# Side-chain swaps in a minibinder against UreE

The starting design was a helical minibinder of 93 residues, modelled against strands and loops of the urease accessory protein UreE from Pseudomonadota. Every structure and binding outcome described here was computed, and none was measured.

Target sequence: MDEFTQIVGDADKVGGVSDTLFLEYAKREKTRLKAVLDSGESIGIKLPRGTVVRGGDHLWSESGRVILVSAAEEPVSTAYSDNPELLARIAYHLGNRHVWVQVGPAWVRYLTDHVLDDMVWGLGCEPVNENAPFEPEGGAYHVHSHEH

Starting design: QNFSREEIREALGRIIKRVIRRGKKGEKLSKDEEKLFRNLKRFYEKGSYAAFLASAAYGRKLLAREGVYGVSRDAVAELVAEYREDIAAEFEQ

Modelled complex:
């Protein structure tokens, strides 16, 4: 079983991208897991502690292979609002509950949860339940190893 | 399952026109159709960017219910923007 051990940049893609891996965020936050490539091949992931894989990242194996990681679509709720104070309040309350939060222009996103949906609705914004890639905010003190 | 941009555009246009016409007349709409109507109206009346984005999200949900899959929200948002004049015309009729 091939093991992928590093996130790599453009210079390391000389042999090209051999396959794609679709993962939901919870699995992209793990540093050790088994996964199945789009081709059906089983692989291992073994990354340095504290690594978070984002959609668009490339992983390298000691066999010389490079794969593309894509963020799988997953059930999310998005609060859309032109009111920045409301969006800040929504993000604050989600973060206070230790919820993963993605922030975008005029919106805030989290993994769908009916209790959280009720809270967001009660704050003044009806969330949209949809399927989308999920890329929540990282820790404020961490050095990001890739573009979002 | 591969849909051309023109096929997606035409399907979205039919959804938008149907939702606006029925919503204006107070005719029955599904929950997602009602939300699309409300957001399209806010986009038309106020230029709300949030309503524009929410319209794309609900438009995408309704496309999927009609069997049109594999369309990103960003792609639907581009199409909603292209329909802005048609959206206005439907509300003004």
């Amino acid at each position: 079983m091939d093991e992928f051990t590093q996130i790599v940049g453009d210079a390391d893609k000389v042999g090209g991208v051999s396959d794609t891996l679709f993962l939901e965020y919870a699995k992209r936050e793990k540093t050790r897991l088994k996964a199945v490539l789009d081709s059906g091949e089983s692989i291992g992931i073994k990354l340095p502690r504290g690594t978070v894989v984002r959609g668009g990242d490339h992983l390298w194996s000691e066999s010389g292979r490079v794969i593309l990681v894509s963020a799988a679509e997953e059930p999310v709720s998005t609060a859309y609002s032109d009111n920045p104070e409301l969006l800040a309040r929504i993000a604050y309350h989600l973060g206070n509950r230790h919820v993963w939060v993605q922030v975008g222009p005029a919106w805030v996103r989290y993994l769908t949860d009916h209790v959280l949906d009720d809270m967001v609705w009660g704050l003044g914004c009806e969330p949209v339940n949809e399927n989308a890639p999920f890329e929540p905010e990282g820790g404020a003190y961490h050095v990001h190893s890739h573009e979002h | 399952q591969n849909f051309s941009r023109e096929e997606i555009r035409e399907a979205l246009g039919r959804i938008i026109k149907r939702v606006i016409r029925r919503g204006k007349k107070g005719e029955k709409l599904s929950k997602d159709e009602e939300k699309l109507f409300r957001n399209l109206k806010r986009f038309y009346e106020k230029g709300s960017y949030a309503a524009f984005l929410a319209s794309a999200a609900y438009g995408r949900k309704l496309l999927a219910r009609e069997g049109v899959y594999g369309v990103s929200r960003d792609a639907v948002a581009e199409l909603v923007a292209e329909y802005r004049e048609d959206i206005a015309a439907e509300f003004e009729q």

The binder's third helix supplied most of the interface. Its Ala50, Leu53, Ala54 and Ala57 gathered around target Tyr80, while its Tyr58 rested on target Val128. Polar contacts bordered this patch: binder Ser48 met target Asp82, binder Lys35 and Arg38 paired with target Glu126, and binder Arg60 paired with target Glu73. Each trial was compared with the reference, meaning the best design so far, which was initially the starting design.

## Trial 1: Ser48 to Thr

Binder Ser48, in the loop before helix 3, formed a hydrogen bond to target Asp82. Swapping it for threonine was predicted to impair binding. Thr48 kept the bond and also packed against Asp82, but binder Tyr49 lost contact with target Ala106. The added methyl group may have nudged the start of the helix.

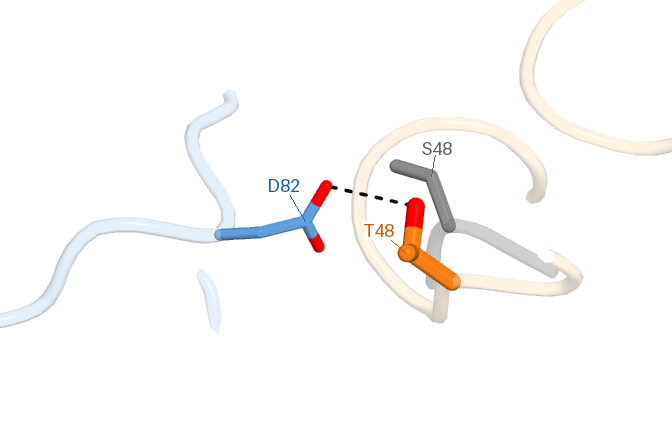
Ser48 to Thr beside target Asp82, with the old side chain in gray, the new one in orange and the target in blue. The close-ups each come from a single predicted structure, whose polar contacts are dashed; the description keeps to bonds found in a majority of the models.

## Trial 2: Tyr58 to Lys

In helix 3, binder Tyr58 lay against target Val128. With lysine there, the design was a far poorer predicted binder. Lys58 still touched the valine, so the likely cost came from placing a flexible, charged side chain against a nonpolar surface.

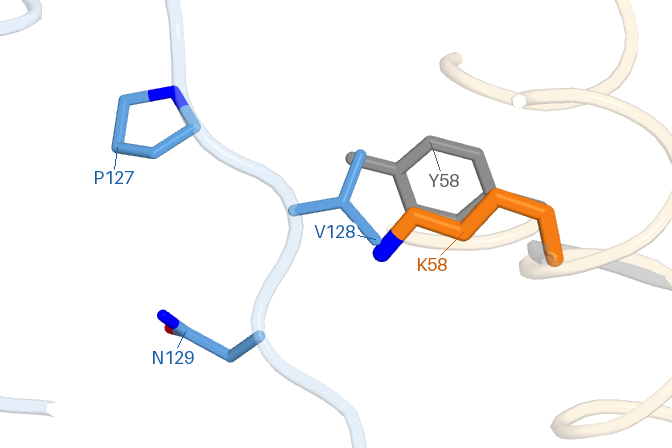
Tyr58 to Lys, with target Pro127, Val128 and Asn129.

## Trial 3: Leu53 to Arg

Binder Leu53 was one of the helix 3 residues covering target Tyr80. The swap to arginine was expected to hurt binding greatly. Arg53 still lay on the ring, and binder Arg73 even gained a salt bridge to target Glu130. Partly burying a charge probably cost more than that bridge returned.

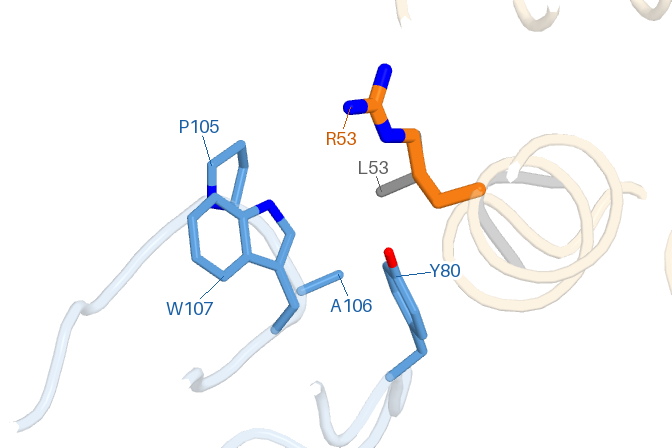
Leu53 to Arg, with target Tyr80, Pro105, Ala106 and Trp107.

## Trial 4: Lys35 to Gln

From helix 2, binder Lys35 made a salt bridge to target Glu126. Glutamine left predicted binding about the same, and the swap was not kept. Gln35 formed a hydrogen bond to the same glutamate, apparently a fair exchange for the charge pair.

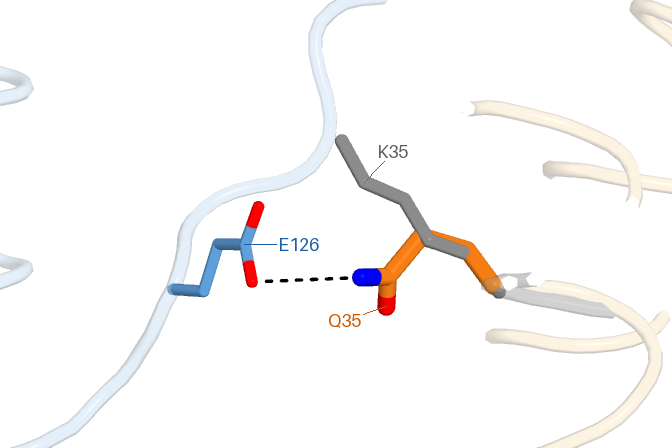
Lys35 to Gln beside target Glu126.

## Trial 5: Arg38 to Tyr

Binder Arg38, also in helix 2, supplied the other salt bridge to target Glu126. Replacing it with tyrosine made little difference to predicted binding, so the reference stood. Tyr38 found no lasting contact with the target, which suggests that the bridge contributed little, as is common for charge pairs exposed to water.

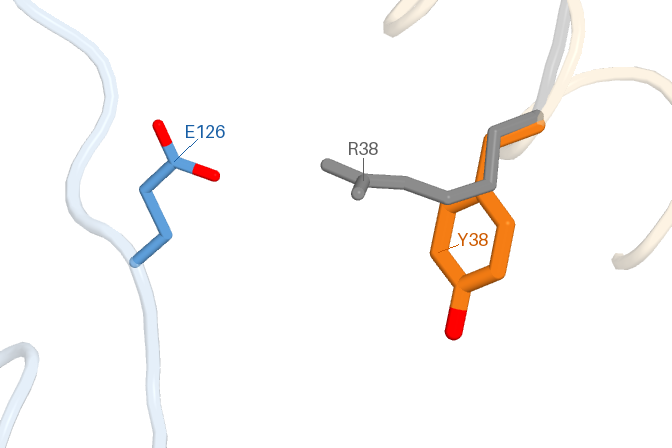
Arg38 to Tyr beside target Glu126.

## Trial 6: Ser55 to Ala

Binder Ser55 sat in helix 3 without a consistent partner on the target. Alanine was expected neither to help nor to hurt, and serine stayed. Ala55 likewise made no stable contact, and its greater preference for helices brought no evident benefit.

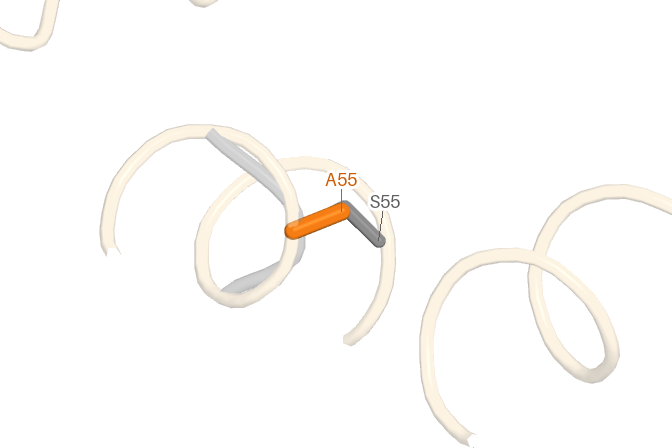
Ser55 to Ala, with no target residue near enough to be drawn.

## Trial 7: Tyr58 to Leu

Binder Tyr58, the helix 3 partner of target Val128, was next changed to leucine. This swap was predicted to improve binding, and the variant became the reference. Leu58 kept the valine contact. Elsewhere, binder Lys35 now packed against target Glu126 and bonded to the backbone of target Pro127, while binder Arg73 gained a salt bridge to target Glu130. A smaller, wholly nonpolar side chain may have suited the valine better than tyrosine or lysine and let neighbouring helices settle.

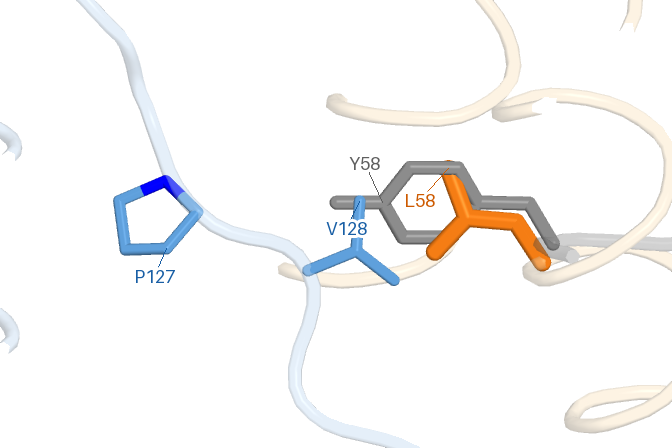
Tyr58 to Leu, with target Pro127 and Val128.

## Trial 8: Ala50 to Lys

Near the start of helix 3, binder Ala50 nestled against target Tyr80, Ser81 and Asp82, making a backbone hydrogen bond to the last. The lysine variant was a far poorer predicted binder than the new reference. It could not be placed reliably on the target, so its contacts are unknown. Most likely, a space that fitted a methyl group could not hold a long side chain.

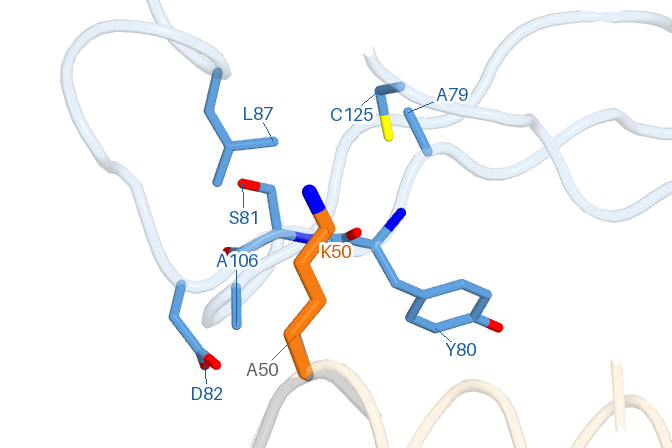
Ala50 to Lys, laid onto the reference pose, with nearby target residues including Tyr80, Ser81 and Asp82.

## Trial 9: Ala54 to Leu

One helical turn along, binder Ala54 also touched target Tyr80. Leucine here was predicted to impair binding severely. Leu54 reached both Tyr80 and target Val128, but binder Leu58 lost its hold on that valine. The extra bulk seems to have displaced a useful neighbour.

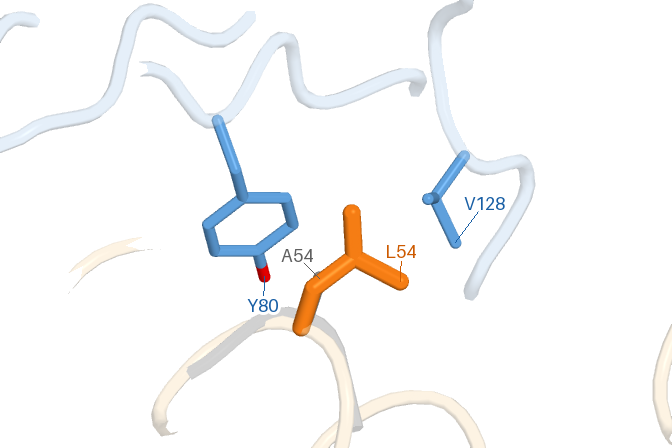
Ala54 to Leu, with target Tyr80 and Val128.

## Trial 10: Ser48 to Met

Methionine replaced binder Ser48, the loop residue bonded to target Asp82. The result was a poorer predicted binder. Met48 lay against the aspartate without a hydrogen bond, and the bridge from binder Arg73 to target Glu130 disappeared. Together with the threonine result, this suggests that both small size and a hydroxyl mattered here.

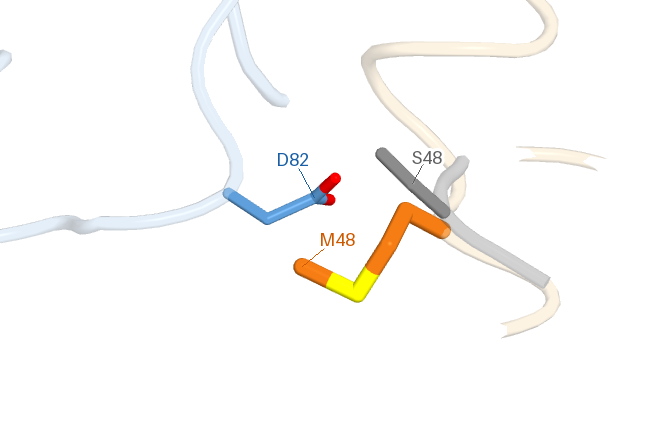
Ser48 to Met beside target Asp82.

## Trial 11: Lys35 to Gln

In the reference carrying Leu58, binder Lys35 of helix 2 leaned on target Glu126 and bonded to the backbone of target Pro127. This time glutamine was expected to help, and the variant became the reference. Gln35 formed hydrogen bonds to the backbone of both residues and packed against Glu126 and target Val128. The same swap had been neutral alongside Tyr58, so Leu58 may have positioned helix 2 where the amide could reach the target's main chain. A swap's value can depend on its background.

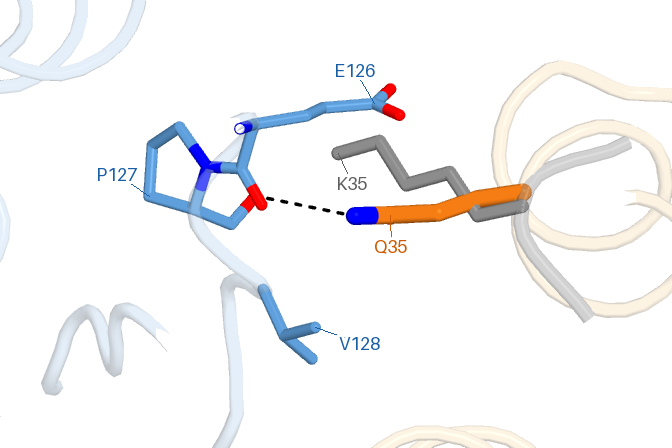
Lys35 to Gln, with target Glu126, Pro127 and Val128.

## Trial 12: Ala57 to Asn

Binder Ala57 faced target Tyr80 from helix 3. Asparagine in its place was predicted to impair binding sharply. Yet Asn57 made a hydrogen bond to Tyr80 and touched target Glu130, and binder Tyr49 gained contact with target Pro105. These gains do not explain the outcome, though crowding or the cost of stripping water from the amide might.

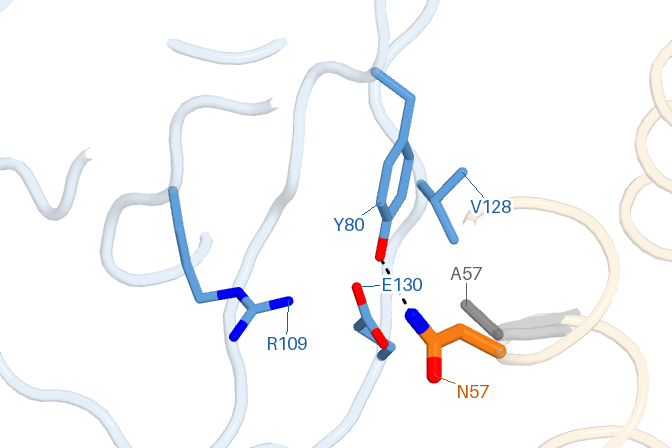
Ala57 to Asn, with target Tyr80, Arg109, Val128 and Glu130.

## Trial 13: Arg73 to Thr

From helix 4, binder Arg73 made hydrogen bonds to target Tyr80 and the backbone of target Asn131, and a salt bridge to target Glu130. It also lay near the like charge of target Arg109. With threonine, predicted binding was essentially unchanged, and arginine was retained. Thr73 only grazed Glu130. Relief from charge repulsion may have offset the lost bonds.

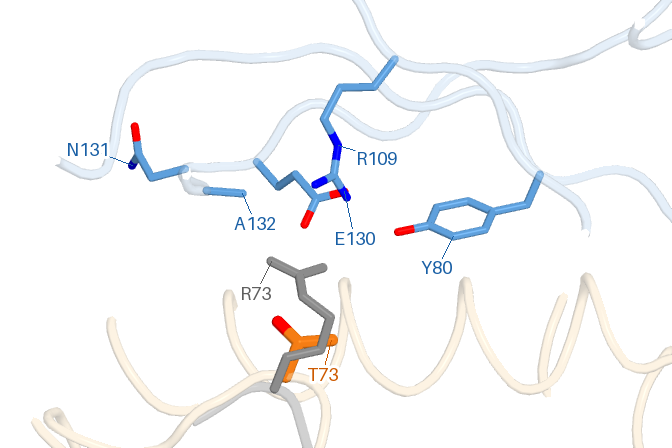
Arg73 to Thr, with target Tyr80, Arg109, Glu130, Asn131 and Ala132.

## Trial 14: Lys61 to Met

Binder Lys61, late in helix 3, donated a hydrogen bond to the backbone of target Asn129. A swap to methionine was expected to hurt. Met61 scarcely brushed that residue. Methionine has a similar shape but no amino group, so the missing bond is the likely cause.

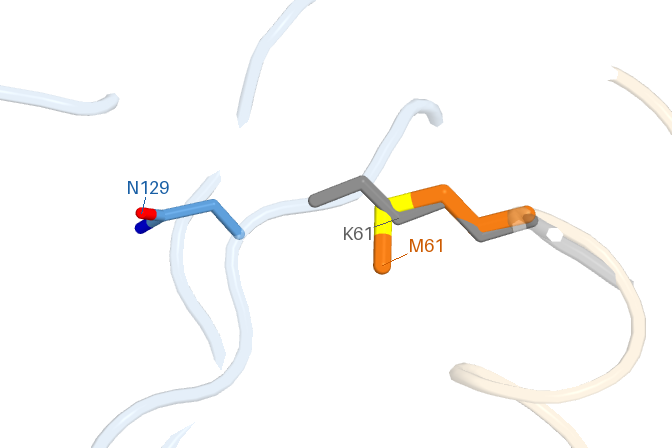
Lys61 to Met beside target Asn129.

## Trial 15: Ala50 to Gln

Glutamine was tried in place of binder Ala50, where helix 3 met target Tyr80, Ser81 and Asp82. It was predicted to impair binding greatly, and no dependable arrangement of the complex emerged. Since a neutral side chain fared as lysine had, size was probably the main obstacle.

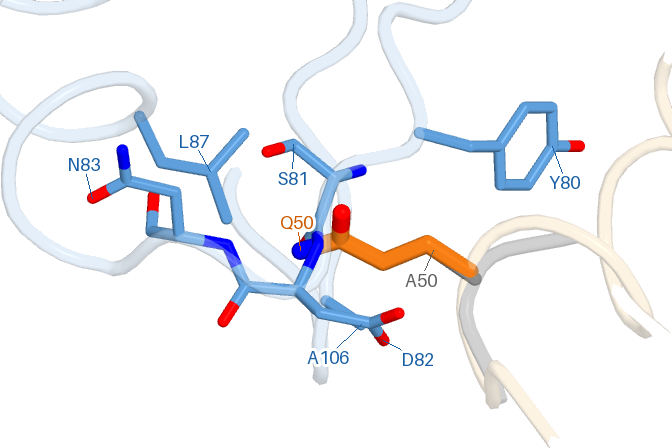
Ala50 to Gln, laid onto the reference pose, with nearby target residues including Tyr80, Ser81 and Asp82.

## Trial 16: Ala54 to Tyr

Binder Ala54, set against target Tyr80 in helix 3, was changed to tyrosine. This gave a far poorer predicted binder, whose position on the target was uncertain. As with leucine, the side chain was probably too large for the gap.

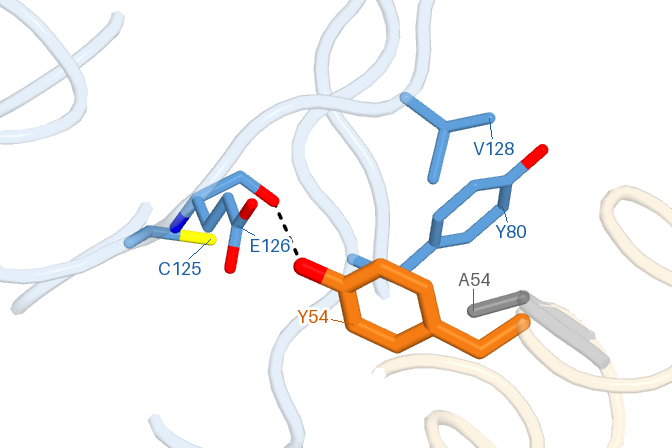
Ala54 to Tyr, laid out with target Tyr80, Cys125, Glu126 and Val128.

## The final design

The best design came from trial 11 and carried two swaps, Tyr58 to Leu and Lys35 to Gln. It was a far better predicted binder than the starting design, and its interface was modelled with confidence.

Final sequence: QNFSREEIREALGRIIKRVIRRGKKGEKLSKDEEQLFRNLKRFYEKGSYAAFLASAALGRKLLAREGVYGVSRDAVAELVAEYREDIAAEFEQ

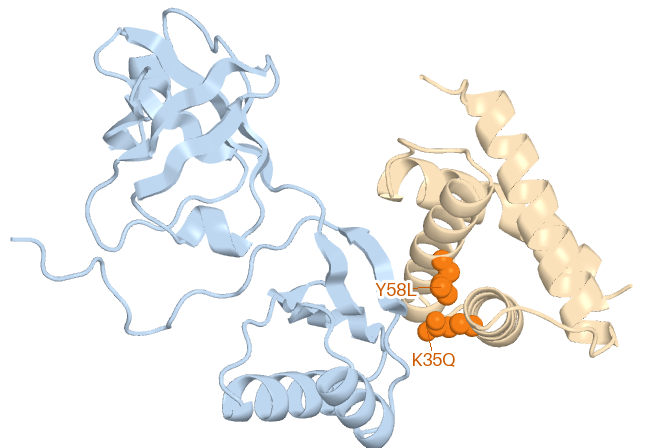
The final complex, with the target in pale blue, the binder in pale orange, and binder Gln35 and Leu58 as orange spheres.

## What this target wants from a binder

The predictions favor a helix lying close against target Tyr80, with alanine at binder positions 50, 54 and 57 and a nonpolar residue such as leucine at 53. Against target Val128, they prefer leucine at binder position 58 to tyrosine or lysine.

Around this core, they favor well-placed hydrogen bonds: a small serine at 48 for target Asp82, lysine at 61 for the backbone of target Asn129 and, once Leu58 is present, glutamine at 35 for the backbone of target Glu126 and Pro127. Binder positions 38, 55 and 73 each tolerated the one swap tried, while the contribution of binder Arg60 went untested.

The changes to avoid are larger side chains at the three alanines and positive charge at 53 or 58. These brought the largest predicted losses, even when the variant gained contacts.